The target is antibiotic biosynthesis monooxygenase from an unclassified Limnohabitans: MTQQAHLRPAIPVFVVLAEFVVKEGMLEVFLAHAFDDAQSSLAKEPGCLQFDVLRSSDHPNGVLFYEVYQSRQAFEEHLKTPHVDKFRAILSEHVQVERPVRTLQRLSPVPT

The starting nanobody (VHH), numbered sequentially like the target: QVQLQESGGGLVQPGGSLRLSCAASGSISSLLLIGWYRQVPGKERELVATISDEGNTDFADSARGRFTISRGNAKNTVYLQMNNLKPEDTAVYYCWSVPQDGPYSGTWGQGTQVTVSS

Modelled complex:
Amino acid sequence: MTQQAHLRPAIPVFVVLAEFVVKEGMLEVFLAHAFDDAQSSLAKEPGCLQFDVLRSSDHPNGVLFYEVYQSRQAFEEHLKTPHVDKFRAILSEHVQVERPVRTLQRLSPVPT
Amino acid sequence: QVQLQESGGGLVQPGGSLRLSCAASGSISSLLLIGWYRQVPGKERELVATISDEGNTDFADSARGRFTISRGNAKNTVYLQMNNLKPEDTAVYYCWSVPQDGPYSGTWGQGTQVTVSS
Repeated sequence: MTQQAHLRPAIPVFVVLAEFVVKEGMLEVFLAHAFDDAQSSLAKEPGCLQFDVLRSSDHPNGVLFYEVYQSRQAFEEHLKTPHVDKFRAILSEHVQVERPVRTLQRLSPVPT
Repeated sequence: QVQLQESGGGLVQPGGSLRLSCAASGSISSLLLIGWYRQVPGKERELVATISDEGNTDFADSARGRFTISRGNAKNTVYLQMNNLKPEDTAVYYCWSVPQDGPYSGTWGQGTQVTVSS
């Protein structure tokens, strides 16, 4: 019997892709709020492992959050935080479209 | 846009019980989280309880052990059962929800007054 190299079982990470189309002229202010949400999440939420704020190369007002949580439950805790409430409060003024979020399981890299 | 309508608030004596209802205009099975916040005049809203689409519940420390939260998917309604009420539970109670496919776009109800007083 040969031992095969496999992906080691790891604590599953819960990945969220959140995408916004920001209103014309509102991108700079939106990004300031997005950075605050990302920084607060990393600093205050033990279950938030990564929070990247990305600009779309294909859409001038497109912004994507690449979010990584220890679990779906950790993402649910994120949504209940005061810093997310603060971010949520500015969406109607700054965001034209919030696209359907995608949730994913990250297969690589394996968490350490 | 899901709309939320609260009911079941009112005046109750200390130690009493109330059951709040939050009726949604759409299917609650499409919501990632739904739950309750409360607000005392002059203070920020505070979380009371939430229930996820998978049935996981969460409670503020002030509510744990006295309140329960449940959902009736067939009625598109979420319930907050409040037992052993205290004067400090007096507040406007707001239903709150976030959809699964747009979790950064939350929705608030109009609120229902709960008053715990003799």

All structures here are models, and the effects on binding are computed estimates that have not been tested experimentally.

## Step 1: L33->T

The binder's L33, in CDR1, lay against E76, L79 and K80 on a target helix. With threonine there, predicted affinity decreased sharply, and the nanobody could not be placed reliably. The shorter, more polar side chain probably could not cover that patch as leucine did. The starting design remained the current lead.

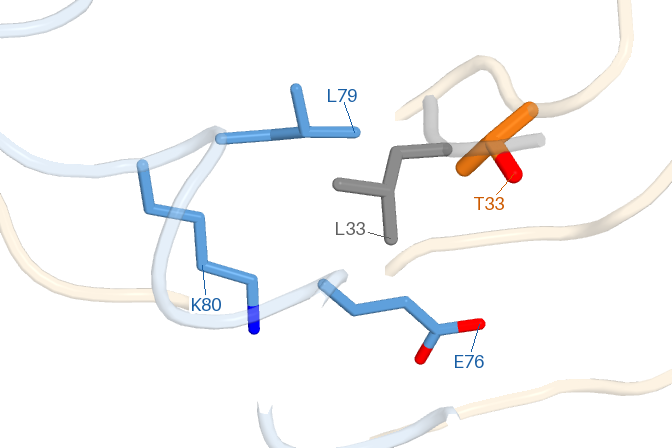
L33->T beside target E76, L79 and K80, with the old side chain gray, the new one orange and target residues blue. Dashes in these pictures mark polar contacts in a single prediction; the text goes by what most predictions agree on, which may be fewer bonds.

## Step 2: D101->V

In CDR3, the binder's D101 touched target P100 and formed a backbone-to-backbone hydrogen bond with target V101. The valine variant was predicted to bind more tightly and became the current lead. Its contacts were the same, so they do not explain the gain, but an uncharged side chain may be easier to accommodate beside this nonpolar stretch of loop.

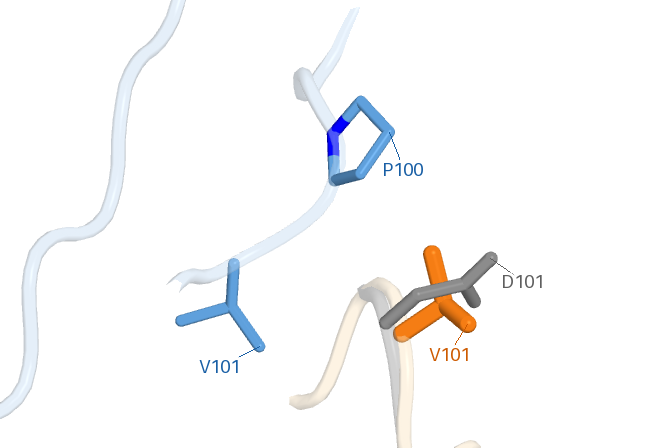
Binder D101->V with target P100 and V101.

## Step 3: L32->D

L32 in CDR1 rested on the ring of target F75. The aspartate variant was expected to be a much weaker binder, with no dependable docking arrangement, and was dropped. Exchanging a hydrophobic contact for a negative charge, close to the target's acidic E76, was the likely problem.

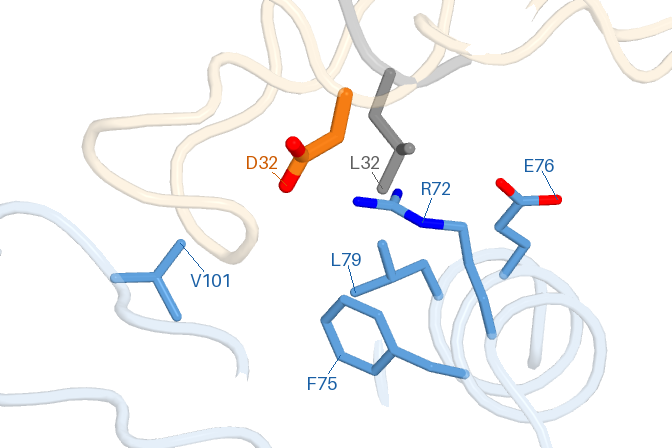
L32->D near target F75, E76 and L79.

## Step 4: Y104->D

The binder's Y104, in CDR3, sat among target A18, F20, F65, E67, V84 and F87. It hydrogen-bonded to E67 and H78, while its backbone bonded to E98. Aspartate made the modelled interface deteriorate severely, leaving no trustworthy complex, so tyrosine stayed. Its ring and hydroxyl seem suited to a largely hydrophobic pocket with polar partners, whereas aspartate would leave the space unfilled and bring like charge toward E67.

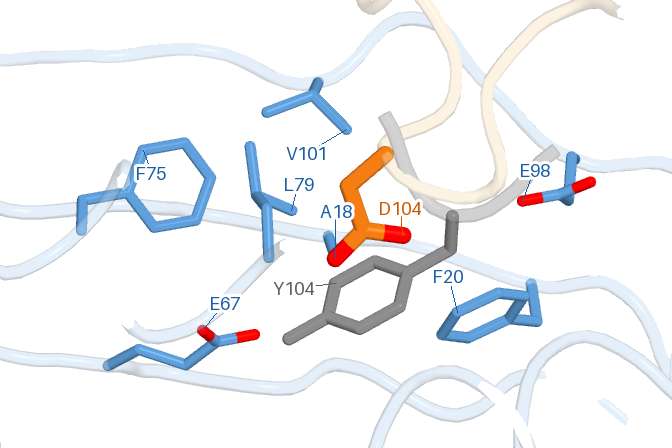
Y104->D with target residues including A18, F20, E67 and E98.

## Step 5: G102->A

G102 in CDR3 only grazed target E98. Predicted affinity increased with alanine, and the replacement joined the current lead. The added methyl group settled against E98, probably filling a small gap. Alanine may also have steadied the loop, since it allows fewer backbone conformations than glycine.

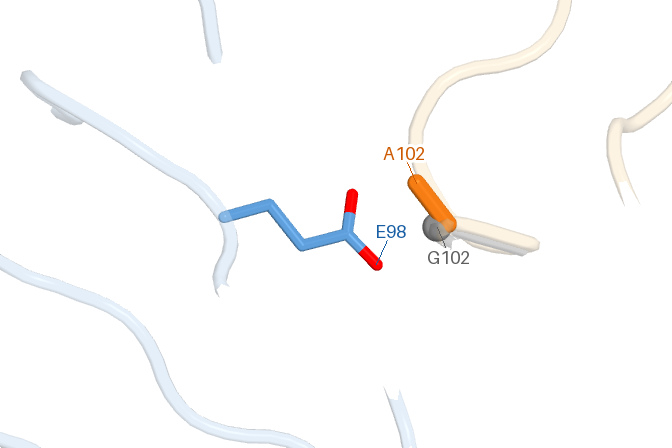
G102->A next to target E98.

## Step 6: V101->W and P103->M

Both positions are in CDR3. The binder's V101 made the backbone bond to target V101, while P103 lay against target F75, L79 and V101 and hydrogen-bonded through its backbone to R88. The pair was predicted to bind far more weakly and was discarded.

W101 kept its bond and M103 kept the hydrophobic contacts, but the backbone at 103 now bonded to E98 instead of R88. Binder W96 gained contact with R88, while binder E54 lost its salt bridge to R72 and A102 left E98. This suggests a shifted fit that cannot be assigned to either replacement alone.

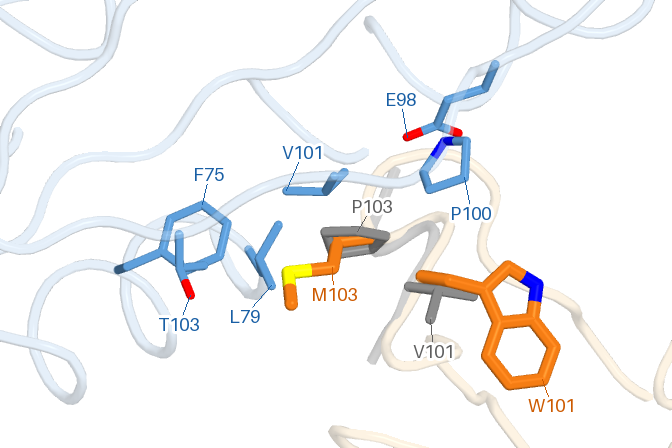
Binder V101->W and P103->M with target F75, L79, E98, P100 and V101.

## Step 7: W96->P

W96, at the base of CDR3, leaned on target K80. Proline brought a large decrease in predicted affinity, with no credible bound position, and was not kept. It removed the broad ring that lay along the lysine, and its constrained backbone may have distorted the start of the loop.

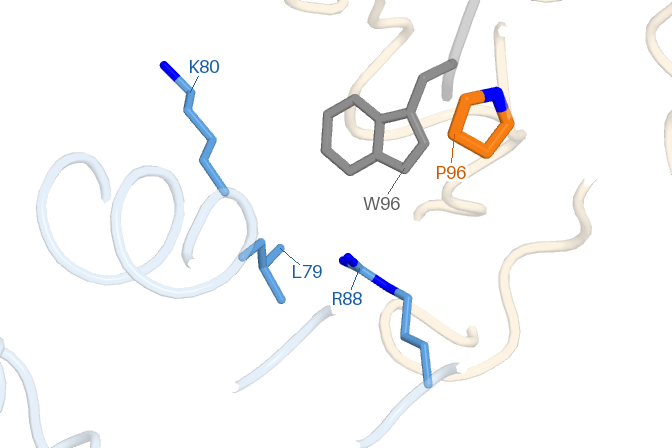
W96->P near target L79, K80 and R88.

## Step 8: G106->S

G106 in CDR3 had only marginal contact with target R88. The modelled interface improved with serine, which was carried forward. S106 now rested against R88. No hydrogen bond appeared between them, so a closer fit or a less flexible loop is the likelier explanation.

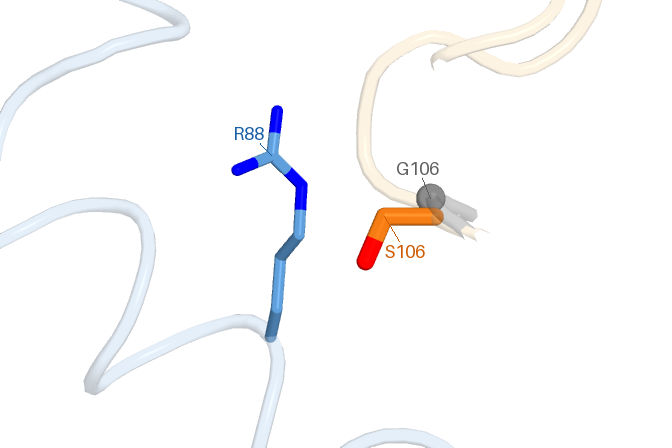
G106->S beside target R88.

## Step 9: P103->S

Here the binder's P103, which touched target F75, L79 and V101, was replaced on its own. The result was expected to be a far weaker binder than the current lead, and proline stayed. Serine preserved the F75 and L79 contacts and the backbone bond to R88, but lost target V101. A small polar side chain probably suits this hydrophobic patch poorly, and proline's rigidity may help position the neighboring Y104.

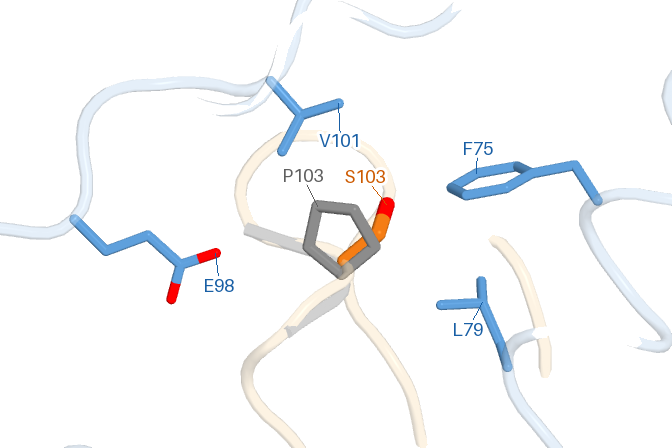
P103->S with target F75, L79, E98 and V101.

## Step 10: N56->R and D58->S

In CDR2, N56 just brushed target Q73 and E76. Binder D58 formed a salt bridge with K80 but also sat close to the like-charged E77. Together, the replacements increased predicted affinity, and both entered the current lead.

R56 lay against Q73 and formed a salt bridge with E76. S58 held K80 through a hydrogen bond, without the charge conflict at E77. Both changes plausibly suit the acidic side of this helix, though neither was tried separately.

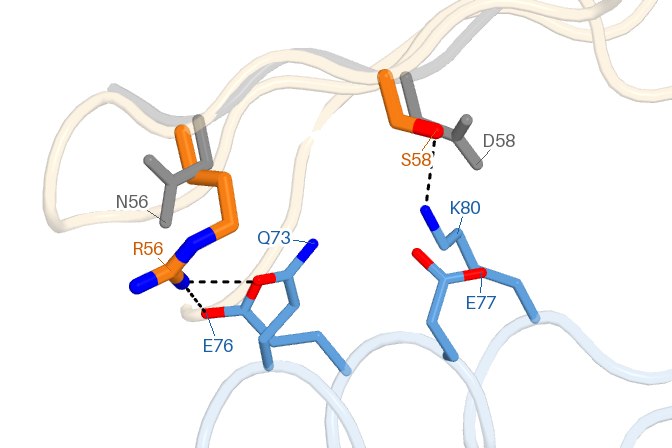
N56->R and D58->S with target Q73, E76, E77 and K80.

## Step 11: S52->G and P103->S

S52 in CDR2 made faint contact with target E76, and P103 still occupied the hydrophobic patch. This variant was predicted to bind much more weakly and was set aside.

G52 had no consistent contact, and S103 again lost target V101. Binder L33 also lost L79, and E54 moved away from both its salt bridge with R72 and the like-charged E76. Because P103->S alone had been very costly in step 9, it may account for the drop, leaving the effect of G52 unknown.

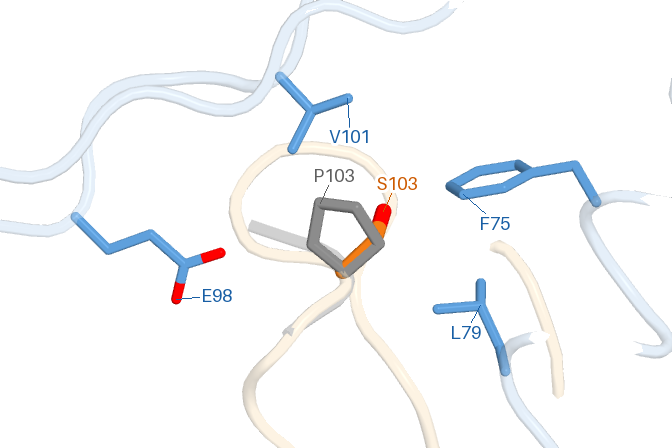
P103->S among target F75, L79, E98 and V101.

## Step 12: W96->Y

Tyrosine took the place of the binder tryptophan that lay along target K80. The modelled interface deteriorated, and W96 was retained. Y96 hydrogen-bonded to R88 but gave up K80. Also gone were the binder's L33 contact with L79, T50 bond to K80 and S106 contact with R88. The new bond apparently could not make up for these losses, and tryptophan's larger ring may support the surrounding contacts.

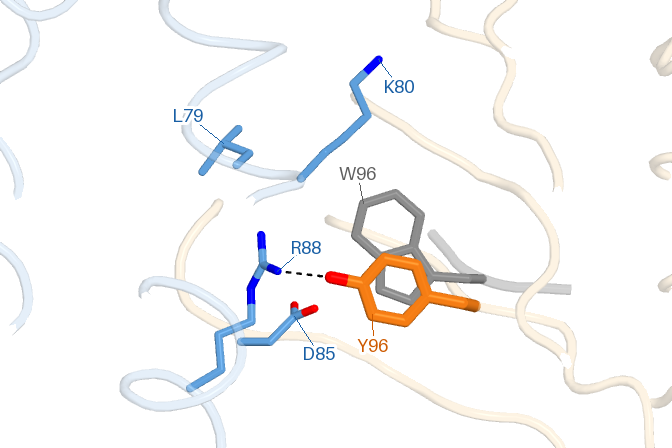
W96->Y with target L79, K80, D85 and R88.

## Step 13: V98->Q

The binder's V98, in CDR3, only skimmed target L79 and R88. With glutamine, predicted affinity fell steeply and no convincing complex emerged, so valine stayed. Such light contacts do not explain the loss. Valine may help shape CDR3, or a longer polar side chain may not fit there.

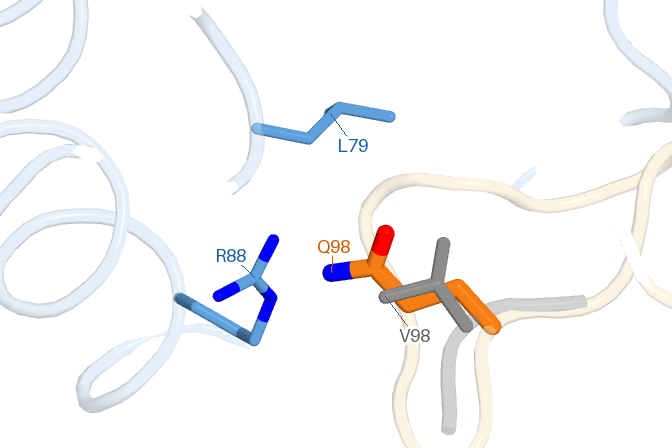
V98->Q near target L79 and R88.

## Step 14: S52->Y and V101->F

Binder S52 was at the fringe of target E76, and binder V101 made its backbone bond to the target loop. The double replacement was expected to be a weaker binder and was not adopted.

Y52 lay against E76 and hydrogen-bonded to K80, while F101 touched P100 and kept the backbone bond. However, binder L33 lost E76, L79 and K80. The tyrosine may have displaced it from the helix, although the replacements were not separated.

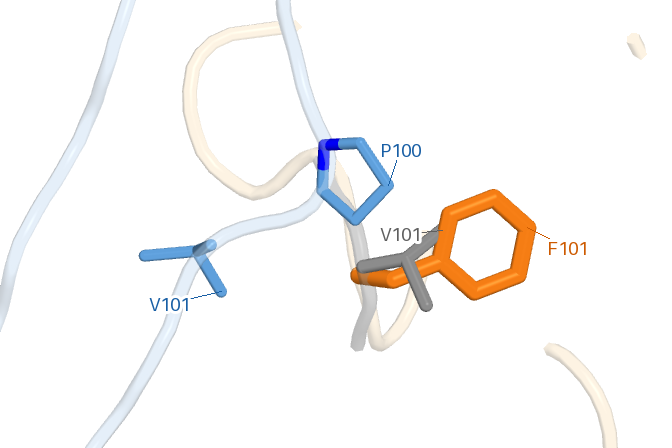
Binder V101->F beside target P100 and V101.

## Step 15: E54->I and A102->G

E54 in CDR2 lay against target R72 and formed a salt bridge with it, despite the nearby E76. Binder A102 touched E98. Predicted affinity decreased, and the current lead was unchanged. I54 found no lasting partner, and G102 was left with minimal contact to E98. Undoing step 5 probably contributed, as may the lost salt bridge, but their shares are unknown.

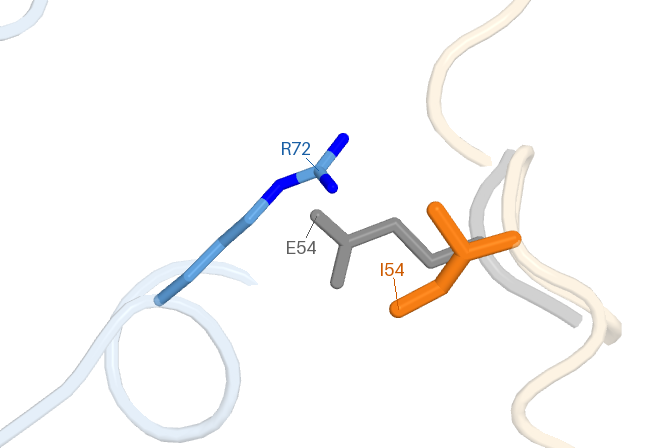
E54->I next to target R72.

## Step 16: P103->F

This step put a large aromatic side chain in place of the binder proline on target F75, L79 and V101. The modelled interface deteriorated greatly, so proline was kept.

F103 retained those contacts and the R88 bond, and also reached target T103. However, binder A102 lost contact with E98, and S105 lost its backbone bond to the same residue. Alongside the serine and methionine variants, this suggests that proline's compact, rigid shape matters beyond its hydrophobicity.

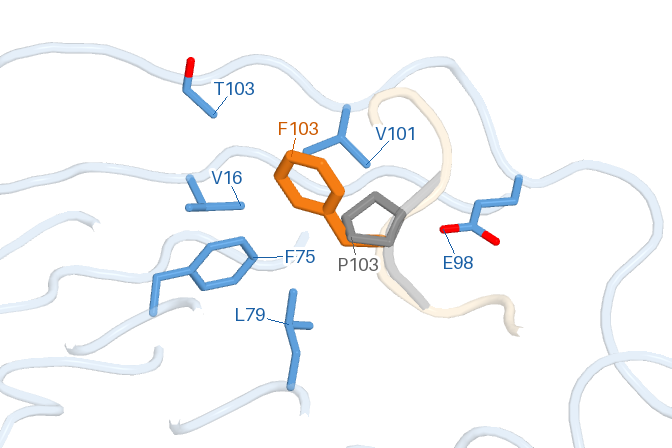
Binder P103->F with target residues including F75, L79, E98, V101 and T103.

## Step 17: D53->E and A102->D

D53 in CDR2 formed a salt bridge with target R72 near the like-charged E76, while binder A102 rested on E98. The variant was predicted to bind far more weakly and was rejected.

E53 scarcely reached R72, and D102 put negative charge beside E98. Binder L32 gained L79 and E54 moved clear of E76, but Y104 lost its F20 contact and backbone bond to E98. Repulsion may have unsettled CDR3, though the lost salt bridge could matter too.

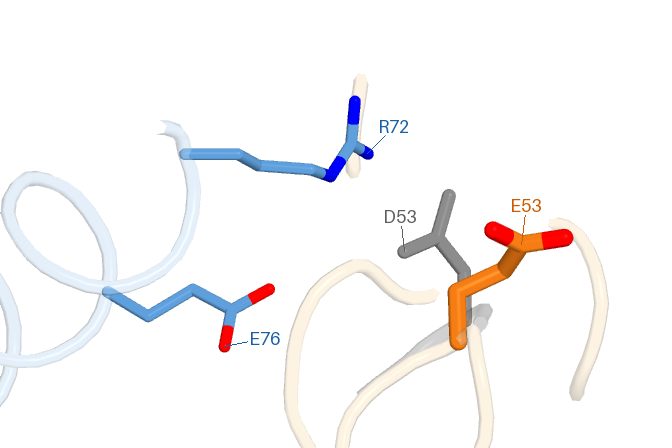
D53->E with target R72 and E76.

## Step 18: L33->P

Proline replaced the CDR1 leucine that covered target E76, L79 and K80. This was expected to be a much weaker binder, its placement was uncertain, and it was not kept. Like threonine, proline lacks leucine's reach, and it may also have bent the backbone.

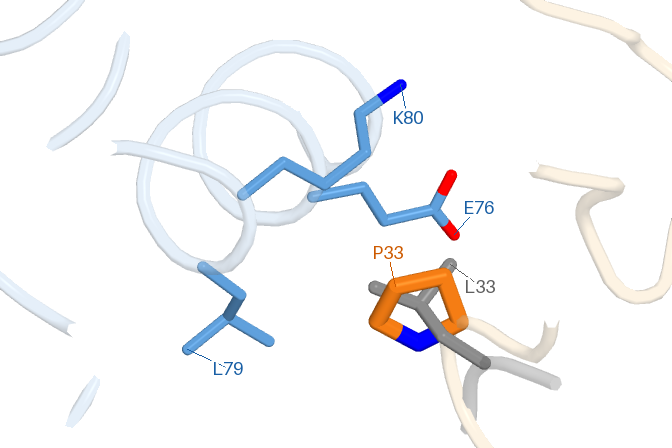
L33->P beside target E76, L79 and K80.

## The resulting design

The best design overall came from step 10 and carried N56->R, D58->S, D101->V, G102->A and G106->S. It had a confidently modelled interface and was predicted to bind far more tightly than the starting nanobody.

Its sequence: QVQLQESGGGLVQPGGSLRLSCAASGSISSLLLIGWYRQVPGKERELVATISDEGRTSFADSARGRFTISRGNAKNTVYLQMNNLKPEDTAVYYCWSVPQVAPYSSTWGQGTQVTVSS

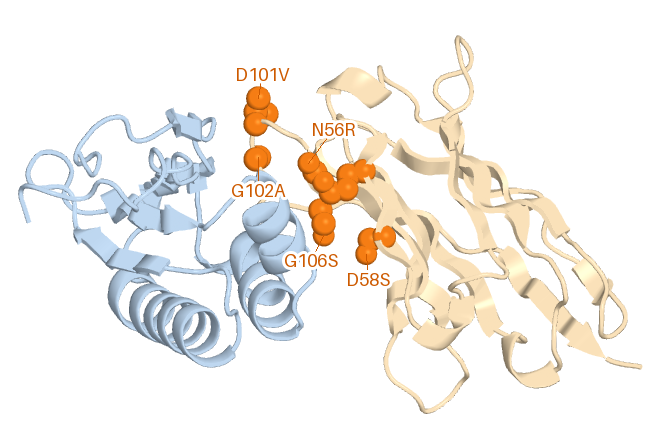
The final complex, with the target pale blue, the binder pale orange and side chains that differ from the start shown as orange spheres.

## What this target wants from a binder

The predictions favor a CDR3 with tyrosine at 104, filling the pocket around target F20, F65 and F87 and hydrogen-bonding to E67 and H78. They favor proline at 103 on the adjacent hydrophobic patch and modest uncharged side chains nearby: valine at 98 and 101, alanine at 102 and serine at 106. Binder S105, never varied, supplied hydrogen bonds to target E98.

Along the target helix, they favor binder leucines at 32 and 33 against F75 and L79, and tryptophan at 96 against K80. In CDR2, the preferred pattern was acidic D53 and E54 facing R72, with R56 reaching E76 and neutral S58 joining T50 in bonding to K80.

The predictions argue against acidic residues at binder positions 32 and 104, and probably 102, against proline at 33 or 96, and against replacing P103 or V98. Larger side chains that add contacts deserve caution when they come at the expense of L33's hold on the helix or CDR3's hold on target E98.